# Fitting a nanobody to a helix and its neighbouring loop

The site on this putative Se/S carrier protein-like domain-containing protein from Eubacteriales posed a mixed chemical problem. A helix exposed leucines and alanines among charged side chains, while a nearby loop offered backbone hydrogen bonds. A binder had to cover the nonpolar surface while leaving the polar groups either paired or in water.

Target sequence: MECLAIYDSGNFAYRVCRIFEKKGLEFEVIATPCKISEAGCGYCLSFPCEYLKSVLAESLACGCPVRAAYKVVEQNRKREYIKIER

Starting nanobody (VHH): QLQLVESGGGLVQAGGSLRLSCTASGRAYAMGWFRQGPGKEREFVALIDFETGKTYYADSVKGRFTISRDNAKNTLYLQMNSLKSEDTAVYYCAALLVSDDGSSYYIYWGKGTRVTVSS

The two are predicted to dock like this:
């Protein structure tokens, strides 16, 4: 249900988040989980996975291409991250 | 899988016009144009979302460039008017595909077509 979009900069995540806020959609910018962070802690966009297509298209259009994306699943009260293949 | 073939690039004088074309071998959710000038990073130019029909433009090209498509020919166009030397770049067609179940996504790129704007 929850998806994460990772960008090259947290500023990109905030920019995309604001685009959807103007459309009446309340996505979140959260600390990138360390388990999936390549360069240490940063910030990523959290959103319902039904918006994946819209997020990818808007990110391209604003010059903020998604570097990586994940689905968030909960198993045994733990958050696990499944990479969306590209 | 998806093949993108650009055409229409060339040498043009400042103030002139060119129309770029991109023929896709299949369907995409969105297609657009990016460009890379000498010594610069690739930058966004224009995009059209095929599901909504919404068009997007970089501020630097608004009012001068128009993105459109011909569904019958499966072809994407970029009409470039009032060209400036700053528009000199290799222009790339791009296509965004997302699998039906959202388990994968792909951004396909063409090989590019060169546009040179002389003063």
């Amino acid at each position: 249900m929850e998806c994460l979009a990772i960008y090259d900069s947290g500023n990109f995540a905030y920019r995309v988040c604001r685009i959807f806020e103007k459309k009446g959609l309340e996505f979140e910018v959260i600390a990138t989980p360390c388990k999936i962070s390549e360069a240490g802690c940063g910030y990523c966009l959290s959103f319902p996975c039904e918006y994946l297509k819209s997020v990818l298209a808007e990110s391209l259009a604003c010059g903020c291409p998604v570097r990586a994306a994940y689905k968030v699943v909960e198993q045994n009260r733990k958050r696990e991250y499944i990479k969306i293949e590209r | 899988q998806l093949q993108l073939v650009e055409s229409g690039g060339g040498l043009v004088q400042a103030g002139g016009s060119l129309r770029l074309s991109c023929t896709a071998s299949g369907r995409a959710y969105a297609m657009g144009w990016f460009r890379q000038g000498p010594g610069k990073e690739r930058e966004f130019v224009a995009l059209i979302d095929f599901e909504t029909g919404k068009t997007y433009y970089a501020d630097s090209v608004k009012g001068r460039f128009t993105i459109s498509r011909d569904n019958a020919k499966n072809t994407l166009y970029l009409q470039m008017n009032s060209l400036k030397s700053e528009d000199t770049a290799v222009y790339y067609c791009a296509a965004l595909l997302v699998s039906d179940d959202g388990s994968s996504y792909y951004i396909y790129w063409g090989k590019g077509t060169r546009v040179t704007v002389s003063s």

All structures and outcomes were computed by a predictive model, and none was confirmed by experiment. Numbering is sequential along each chain, with no antibody scheme, and residues belong to the binder unless marked as the target's. Each variant was made from, and compared with, the best design so far, called the parent.

## 1. Tyr56 to Trp and Tyr105 to Ser

Mutating Tyr56 to Trp and Tyr105 to Ser gave a large predicted loss. Tyr56 had hydrogen-bonded to target Glu58 and touched target Ala61, while Tyr105 had lain against target Leu56, Ile84 and Arg86. The variant could not be placed reliably, and either mutation might have been responsible.

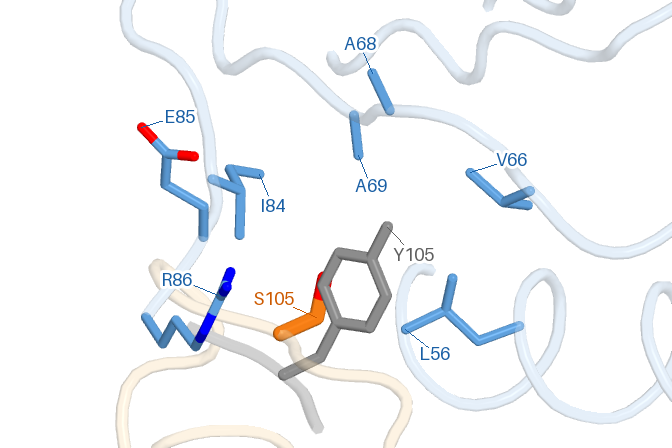
Tyr105 to Ser near target Leu56, Ile84 and Arg86, with the old side chain gray, the new one orange and target residues blue. Throughout, dashed lines are the polar contacts of just the one model drawn; some don't hold up in repeat predictions, and the text doesn't count them.

## 2. Ser104 to Asp

With Ser104 changed to Asp, the design ranked far lower. Serine had rested against target Glu85, so repulsion between two carboxylates was a plausible cause, although no dependable structure emerged to show it.

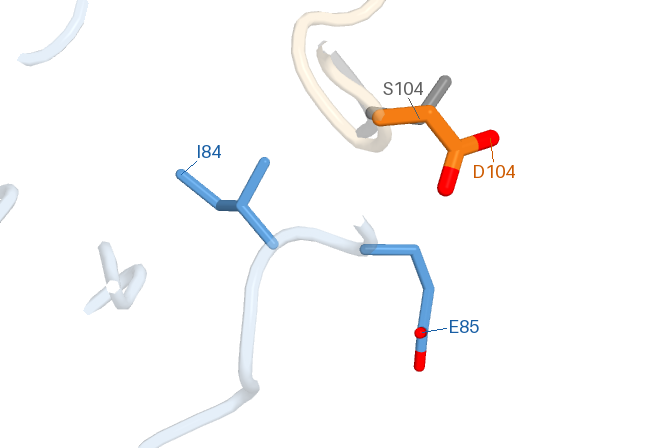
Ser104 to Asp beside target Ile84 and Glu85.

## 3. Leu96 to Ile and Gly102 to Arg

Leu96 to Ile with Gly102 to Arg underperformed badly in silico. Leu96 had covered target Leu56, Ala57 and Leu60, whereas Gly102 had only grazed target Leu52, Lys71 and Ile84. Altered branching or a positive charge near target Lys71 might have hurt, but the binding geometry was uncertain and neither mutation was isolated.

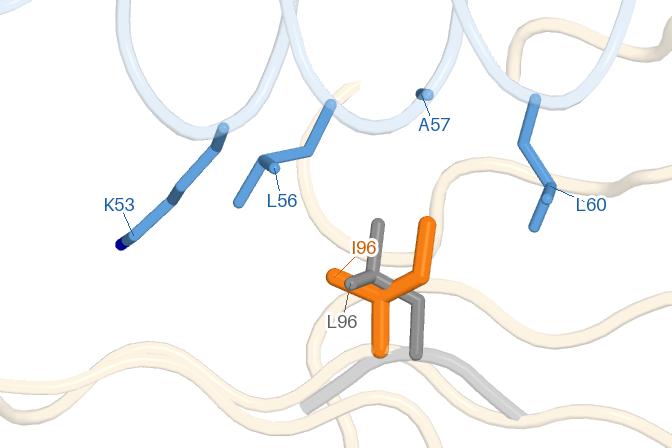
Leu96 to Ile with target Lys53, Leu56, Ala57 and Leu60.

## 4. Leu47 to Phe

The predicted effect of Leu47 to Phe was strongly negative. This framework leucine had touched target Ala57 on the helix. A rigid ring may have been too bulky there, though the model found no convincing arrangement to inspect.

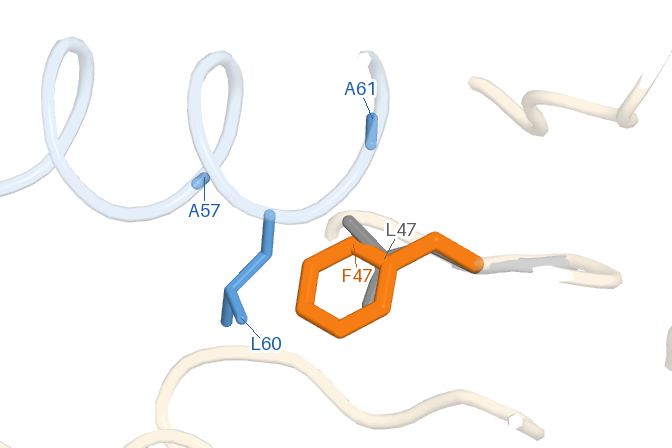
Leu47 to Phe, overlaid on the parent's pose, near target Ala57, Leu60 and Ala61.

## 5. Tyr105 to Gly

Changing Tyr105 to Gly made the modelled interaction much weaker. Tyrosine had spanned target Leu56, Ile84 and Arg86 while pairing its backbone with that of target Glu85. Removing the ring and loosening the backbone probably explained why the variant had no reliable placement.

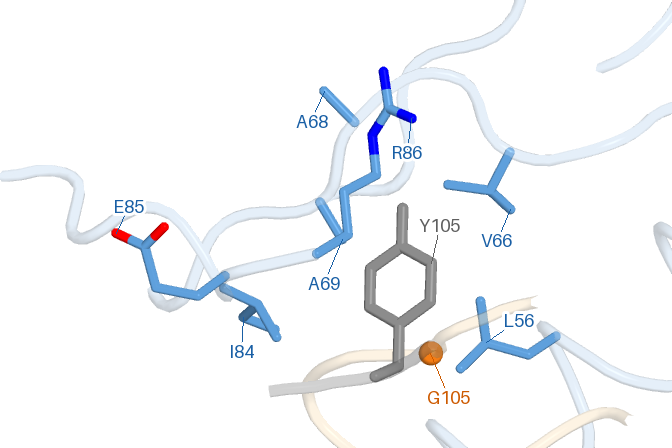
Tyr105 to Gly, overlaid on the parent's pose, near target Leu56, Ile84, Glu85 and Arg86.

## 6. Gly102 to Leu

Gly102 to Leu produced a large predicted gain and became the parent. Where glycine, in the long third binding loop, had hardly reached the surface, leucine packed against target Cys49 and Leu52 and made a backbone hydrogen bond to target Lys71. Burial of nonpolar surface likely helped, even as Leu96 lost contact with target Ala57.

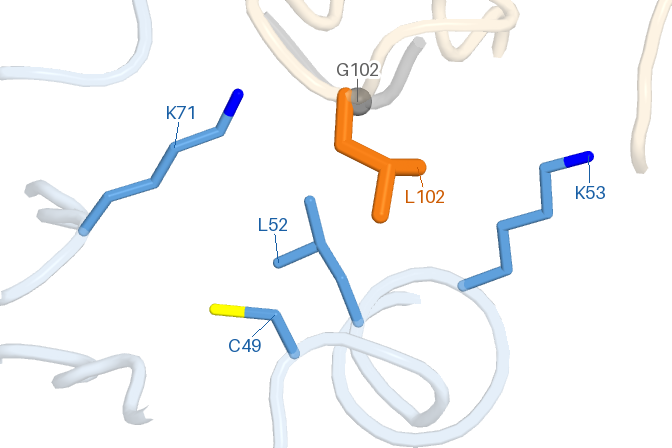
Gly102 to Leu among target Cys49, Leu52, Lys53 and Lys71.

## 7. Leu102 to Val

The Leu102 to Val variant ranked far lower. Valine touched target Leu52 and Lys71 and kept the backbone hydrogen bond, but missed target Cys49. Its shorter side chain, branched next to the backbone at the beta carbon, apparently fitted less well.

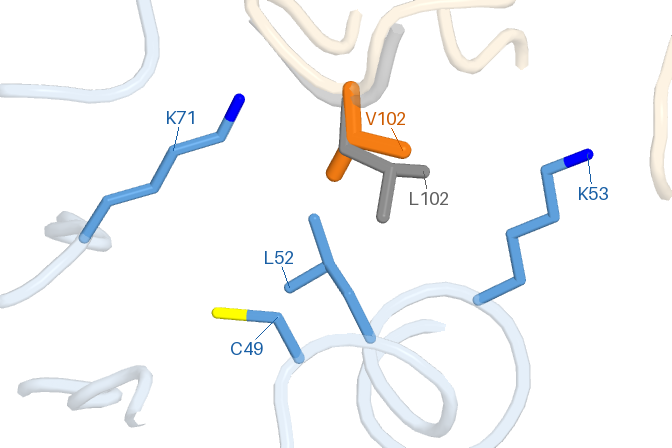
Leu102 to Val among target Cys49, Leu52, Lys53 and Lys71.

## 8. Glu51 to Ser, Val98 to Ile and Ser103 to Lys

Together, Glu51 to Ser, Val98 to Ile and Ser103 to Lys greatly weakened the modelled interaction. Position 51 lost its salt bridge to target Lys53, Ile98 added contact with target Leu56, and Lys103 kept the backbone bond to target Glu85. Elsewhere, Leu96 left target Leu60 and Leu102 left target Cys49. Added positive charge near the target's lysines may have contributed, but no single cause was established.

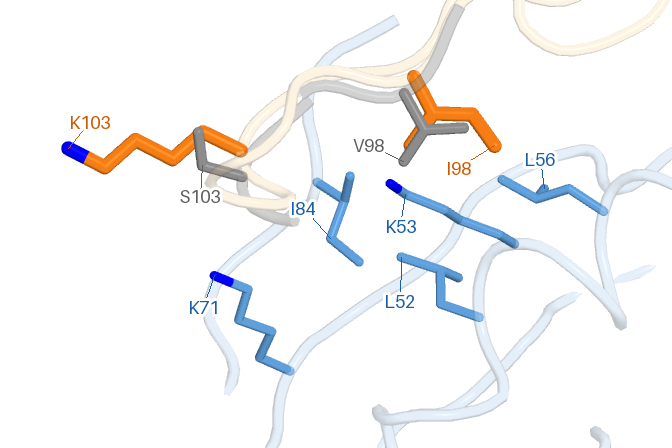
Ser103 to Lys and Val98 to Ile near target Lys53, Leu56, Lys71 and Ile84.

## 9. Ala28 to Gly, Leu102 to Gly and Ile107 to Val

Combining Ala28 to Gly, Leu102 to Gly and Ile107 to Val brought a predicted loss. Position 28 made no lasting contact either way, and Val107 still met target Leu60. Gly102 gave up the packing against target Cys49 and Leu52 and the bond to target Lys71, the likeliest cause given variant 6.

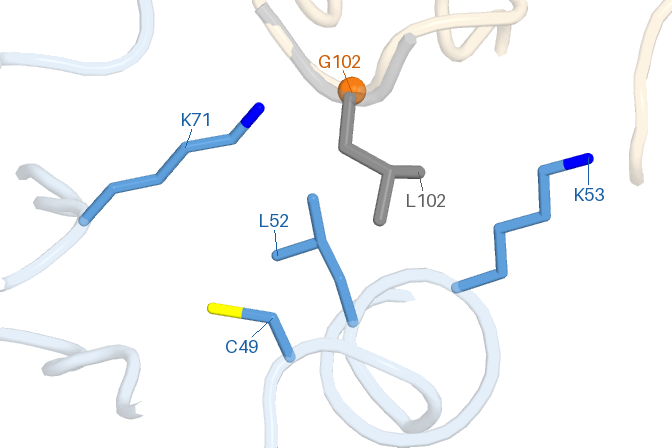
Leu102 to Gly among target Cys49, Leu52, Lys53 and Lys71.

## 10. Asp101 to Tyr

Asp101 to Tyr underperformed the parent by a wide margin in silico. Both residues made a backbone hydrogen bond to target Lys71, so the contacts did not explain the result.

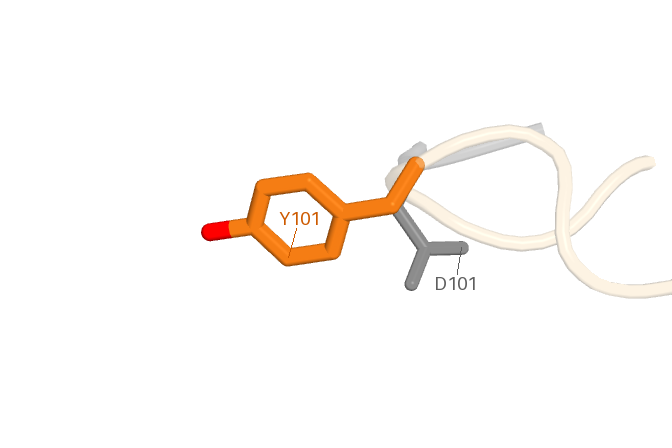
Asp101 to Tyr, with no target residue close enough to draw.

## 11. Thr55 to Leu and Ile107 to Val

Thr55 to Leu with Ile107 to Val ranked higher, and both were carried forward. Position 55 had no stable contact before or after, and Val107 only brushed target Leu60, against which isoleucine had packed.

Elsewhere, Tyr29 gained a hydrogen bond to the backbone of target Lys53, Glu51 packed against that lysine, and Leu96 regained target Ala57. Leu47 and Leu102 lost their packing. This suggested a shift in how the binder sat, attributable to neither mutation alone.

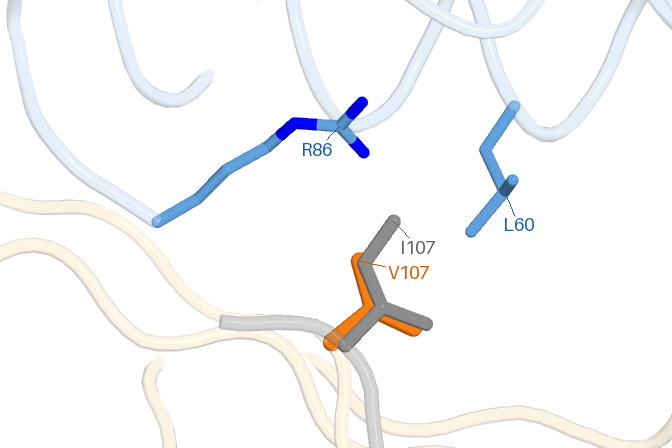
Ile107 to Val beside target Leu60 and Arg86.

## 12. Tyr105 to Trp

Mutating Tyr105 to Trp left the ranking about level, and the parent was kept. The larger ring preserved tyrosine's contacts and also reached target Val66. Contacts elsewhere came and went, including the loss of Leu96 from target Leu60, perhaps offsetting the extra burial.

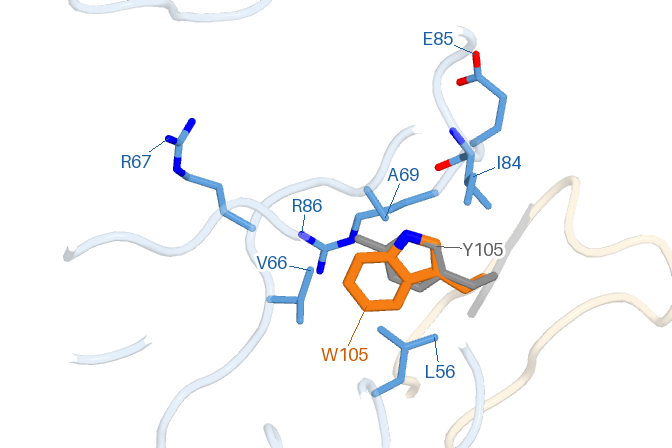
Tyr105 to Trp near target Leu56, Val66, Ile84 and Arg86.

## 13. Thr52 to Ser, Leu55 to Gln and Val107 to Ile

The predicted effect of Thr52 to Ser, Leu55 to Gln and Val107 to Ile was neutral, so none was retained. Positions 52 and 55 still lacked steady contacts. Ile107 restored packing against target Leu60, and Leu47 replaced Leu96 against target Ala57, without net benefit.

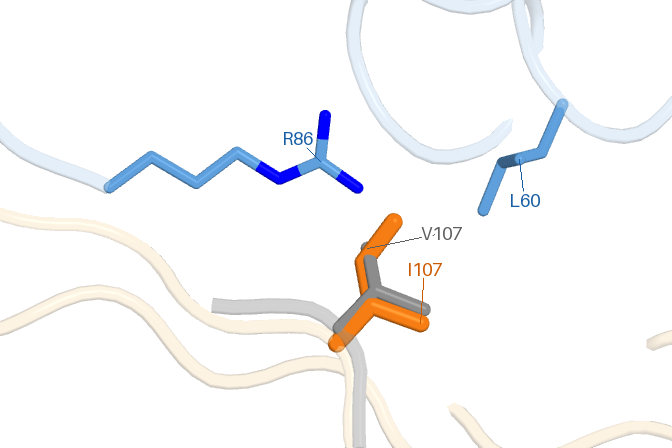
Val107 to Ile beside target Leu60 and Arg86.

## 14. Asp49 to Asn, Leu97 to Arg and Tyr106 to Asn

The variant carrying Asp49 to Asn, Leu97 to Arg and Tyr106 to Asn outperformed the parent in silico and replaced it. Asn106 lay against target Arg86, which Tyr106 no longer held steadily in the parent. Position 49 still skimmed target Ala57, and position 97 had no regular partner.

Leu102 now packed against target Cys49, Leu52 and Lys53, while Tyr29 lost its hydrogen bond and Glu51 its salt bridge to that lysine. A better-seated loop may have outweighed those losses, but the credit belonged to the combination.

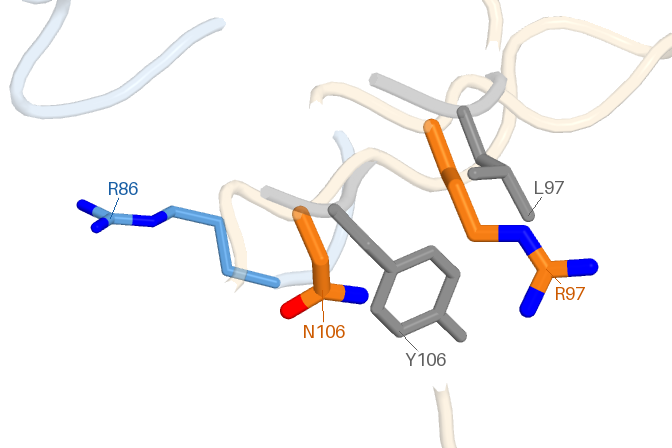
Tyr106 to Asn and Leu97 to Arg with target Arg86.

## 15. Ser103 to Asp

Ser103 to Asp gave no clear predicted gain or loss and was not kept. Aspartate preserved the backbone bond to target Glu85 and formed a salt bridge with target Lys71, while Asp100 paired with target Lys53. These ion pairs may only have repaid the cost of displacing water.

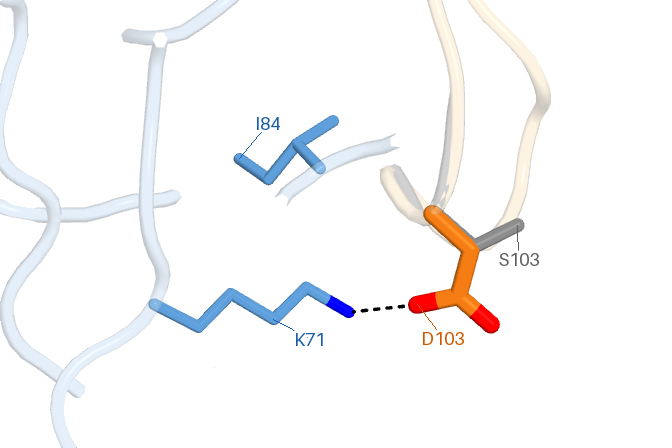
Ser103 to Asp beside target Lys71 and Ile84.

## 16. Tyr105 to Ile

With Tyr105 mutated to Ile, the modelled interaction became much weaker. Isoleucine kept the same partners, target Leu56, Ile84, Glu85 and Arg86, though Leu102 lost target Lys53 and Leu47 gained target Ala57. The contacts explained little; a smaller, beta-branched side chain may have filled the space poorly.

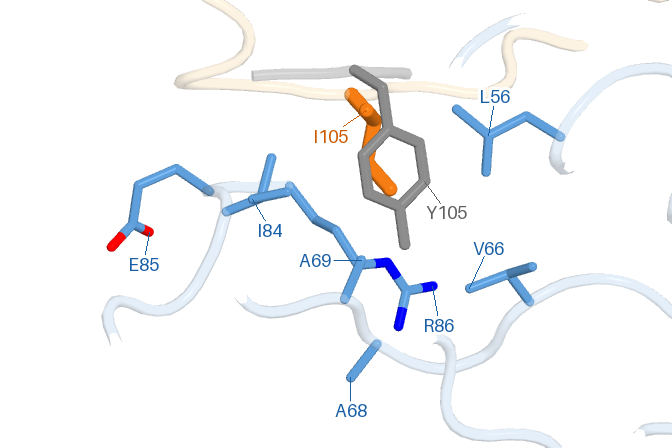
Tyr105 to Ile near target Leu56, Ile84, Glu85 and Arg86.

## 17. Thr52 to Ser and Val107 to Ile

Thr52 to Ser with Val107 to Ile ranked alongside the parent, which stayed. Position 52 again made no stable contact. Here valine packed against target Leu60 and isoleucine merely grazed it, so the extra carbon seemed to offer no consistent advantage.

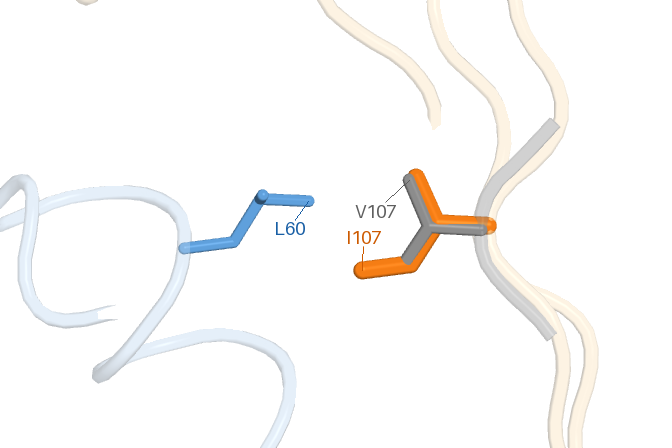
Val107 to Ile beside target Leu60.

## 18. Tyr29 to Asp and Tyr105 to Leu

Pairing Tyr29 to Asp with Tyr105 to Leu left the modelled interaction essentially unchanged, and neither was adopted. Asp29 added a salt bridge to its contact with target Lys53, and Leu105 kept tyrosine's partners. Asn49 gained a hydrogen bond to target Ser54, but Arg27 approached the like-charged target Lys53 and Leu102 lost some packing. Leucine may have suited position 105 better than isoleucine, or Asp29 may have masked a loss.

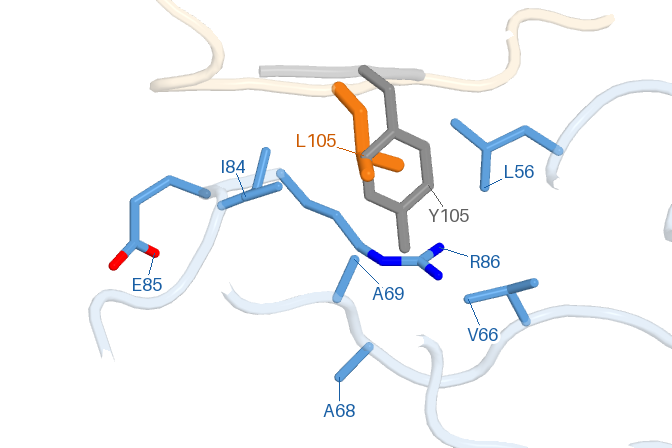
Tyr105 to Leu near target Leu56, Ile84, Glu85 and Arg86.

## What the target asked of a binder

Variant 14 was the best design and ranked far higher than the start. It carried Asp49 to Asn, Thr55 to Leu, Leu97 to Arg, Gly102 to Leu, Tyr106 to Asn and Ile107 to Val.

Final sequence: QLQLVESGGGLVQAGGSLRLSCTASGRAYAMGWFRQGPGKEREFVALINFETGKLYYADSVKGRFTISRDNAKNTLYLQMNSLKSEDTAVYYCAALRVSDDLSSYNVYWGKGTRVTVSS

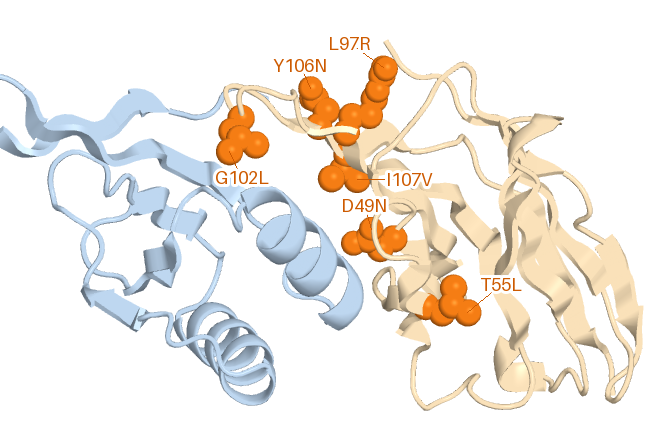
The final complex, with the target pale blue, the binder pale orange and side chains that differ from the start as orange spheres.

The predictions favored nonpolar cover for the helix: Phe34 and Val107 on target Leu60, Phe44 on target Ala61, Leu96 on target Leu56 and Ala57, and Tyr29 and Val98 along target Lys53. Lys54 and Tyr56 supplied polar partners for target Glu58, while the long loop's backbone bonded to target Lys71 and Glu85.

The clearest preferences were for leucine at 102, over glycine or valine, and for a large side chain at 105, where tyrosine and tryptophan ranked alike and leucine held level in the company of Asp29. Position 107 appeared to accept valine or isoleucine.

The predictions disfavored glycine or isoleucine at 105, aspartate at 104 beside target Glu85, phenylalanine at 47 and tyrosine at 101. Overall, they rewarded well-fitted nonpolar side chains on a hydrogen-bonded loop more than additional salt bridges.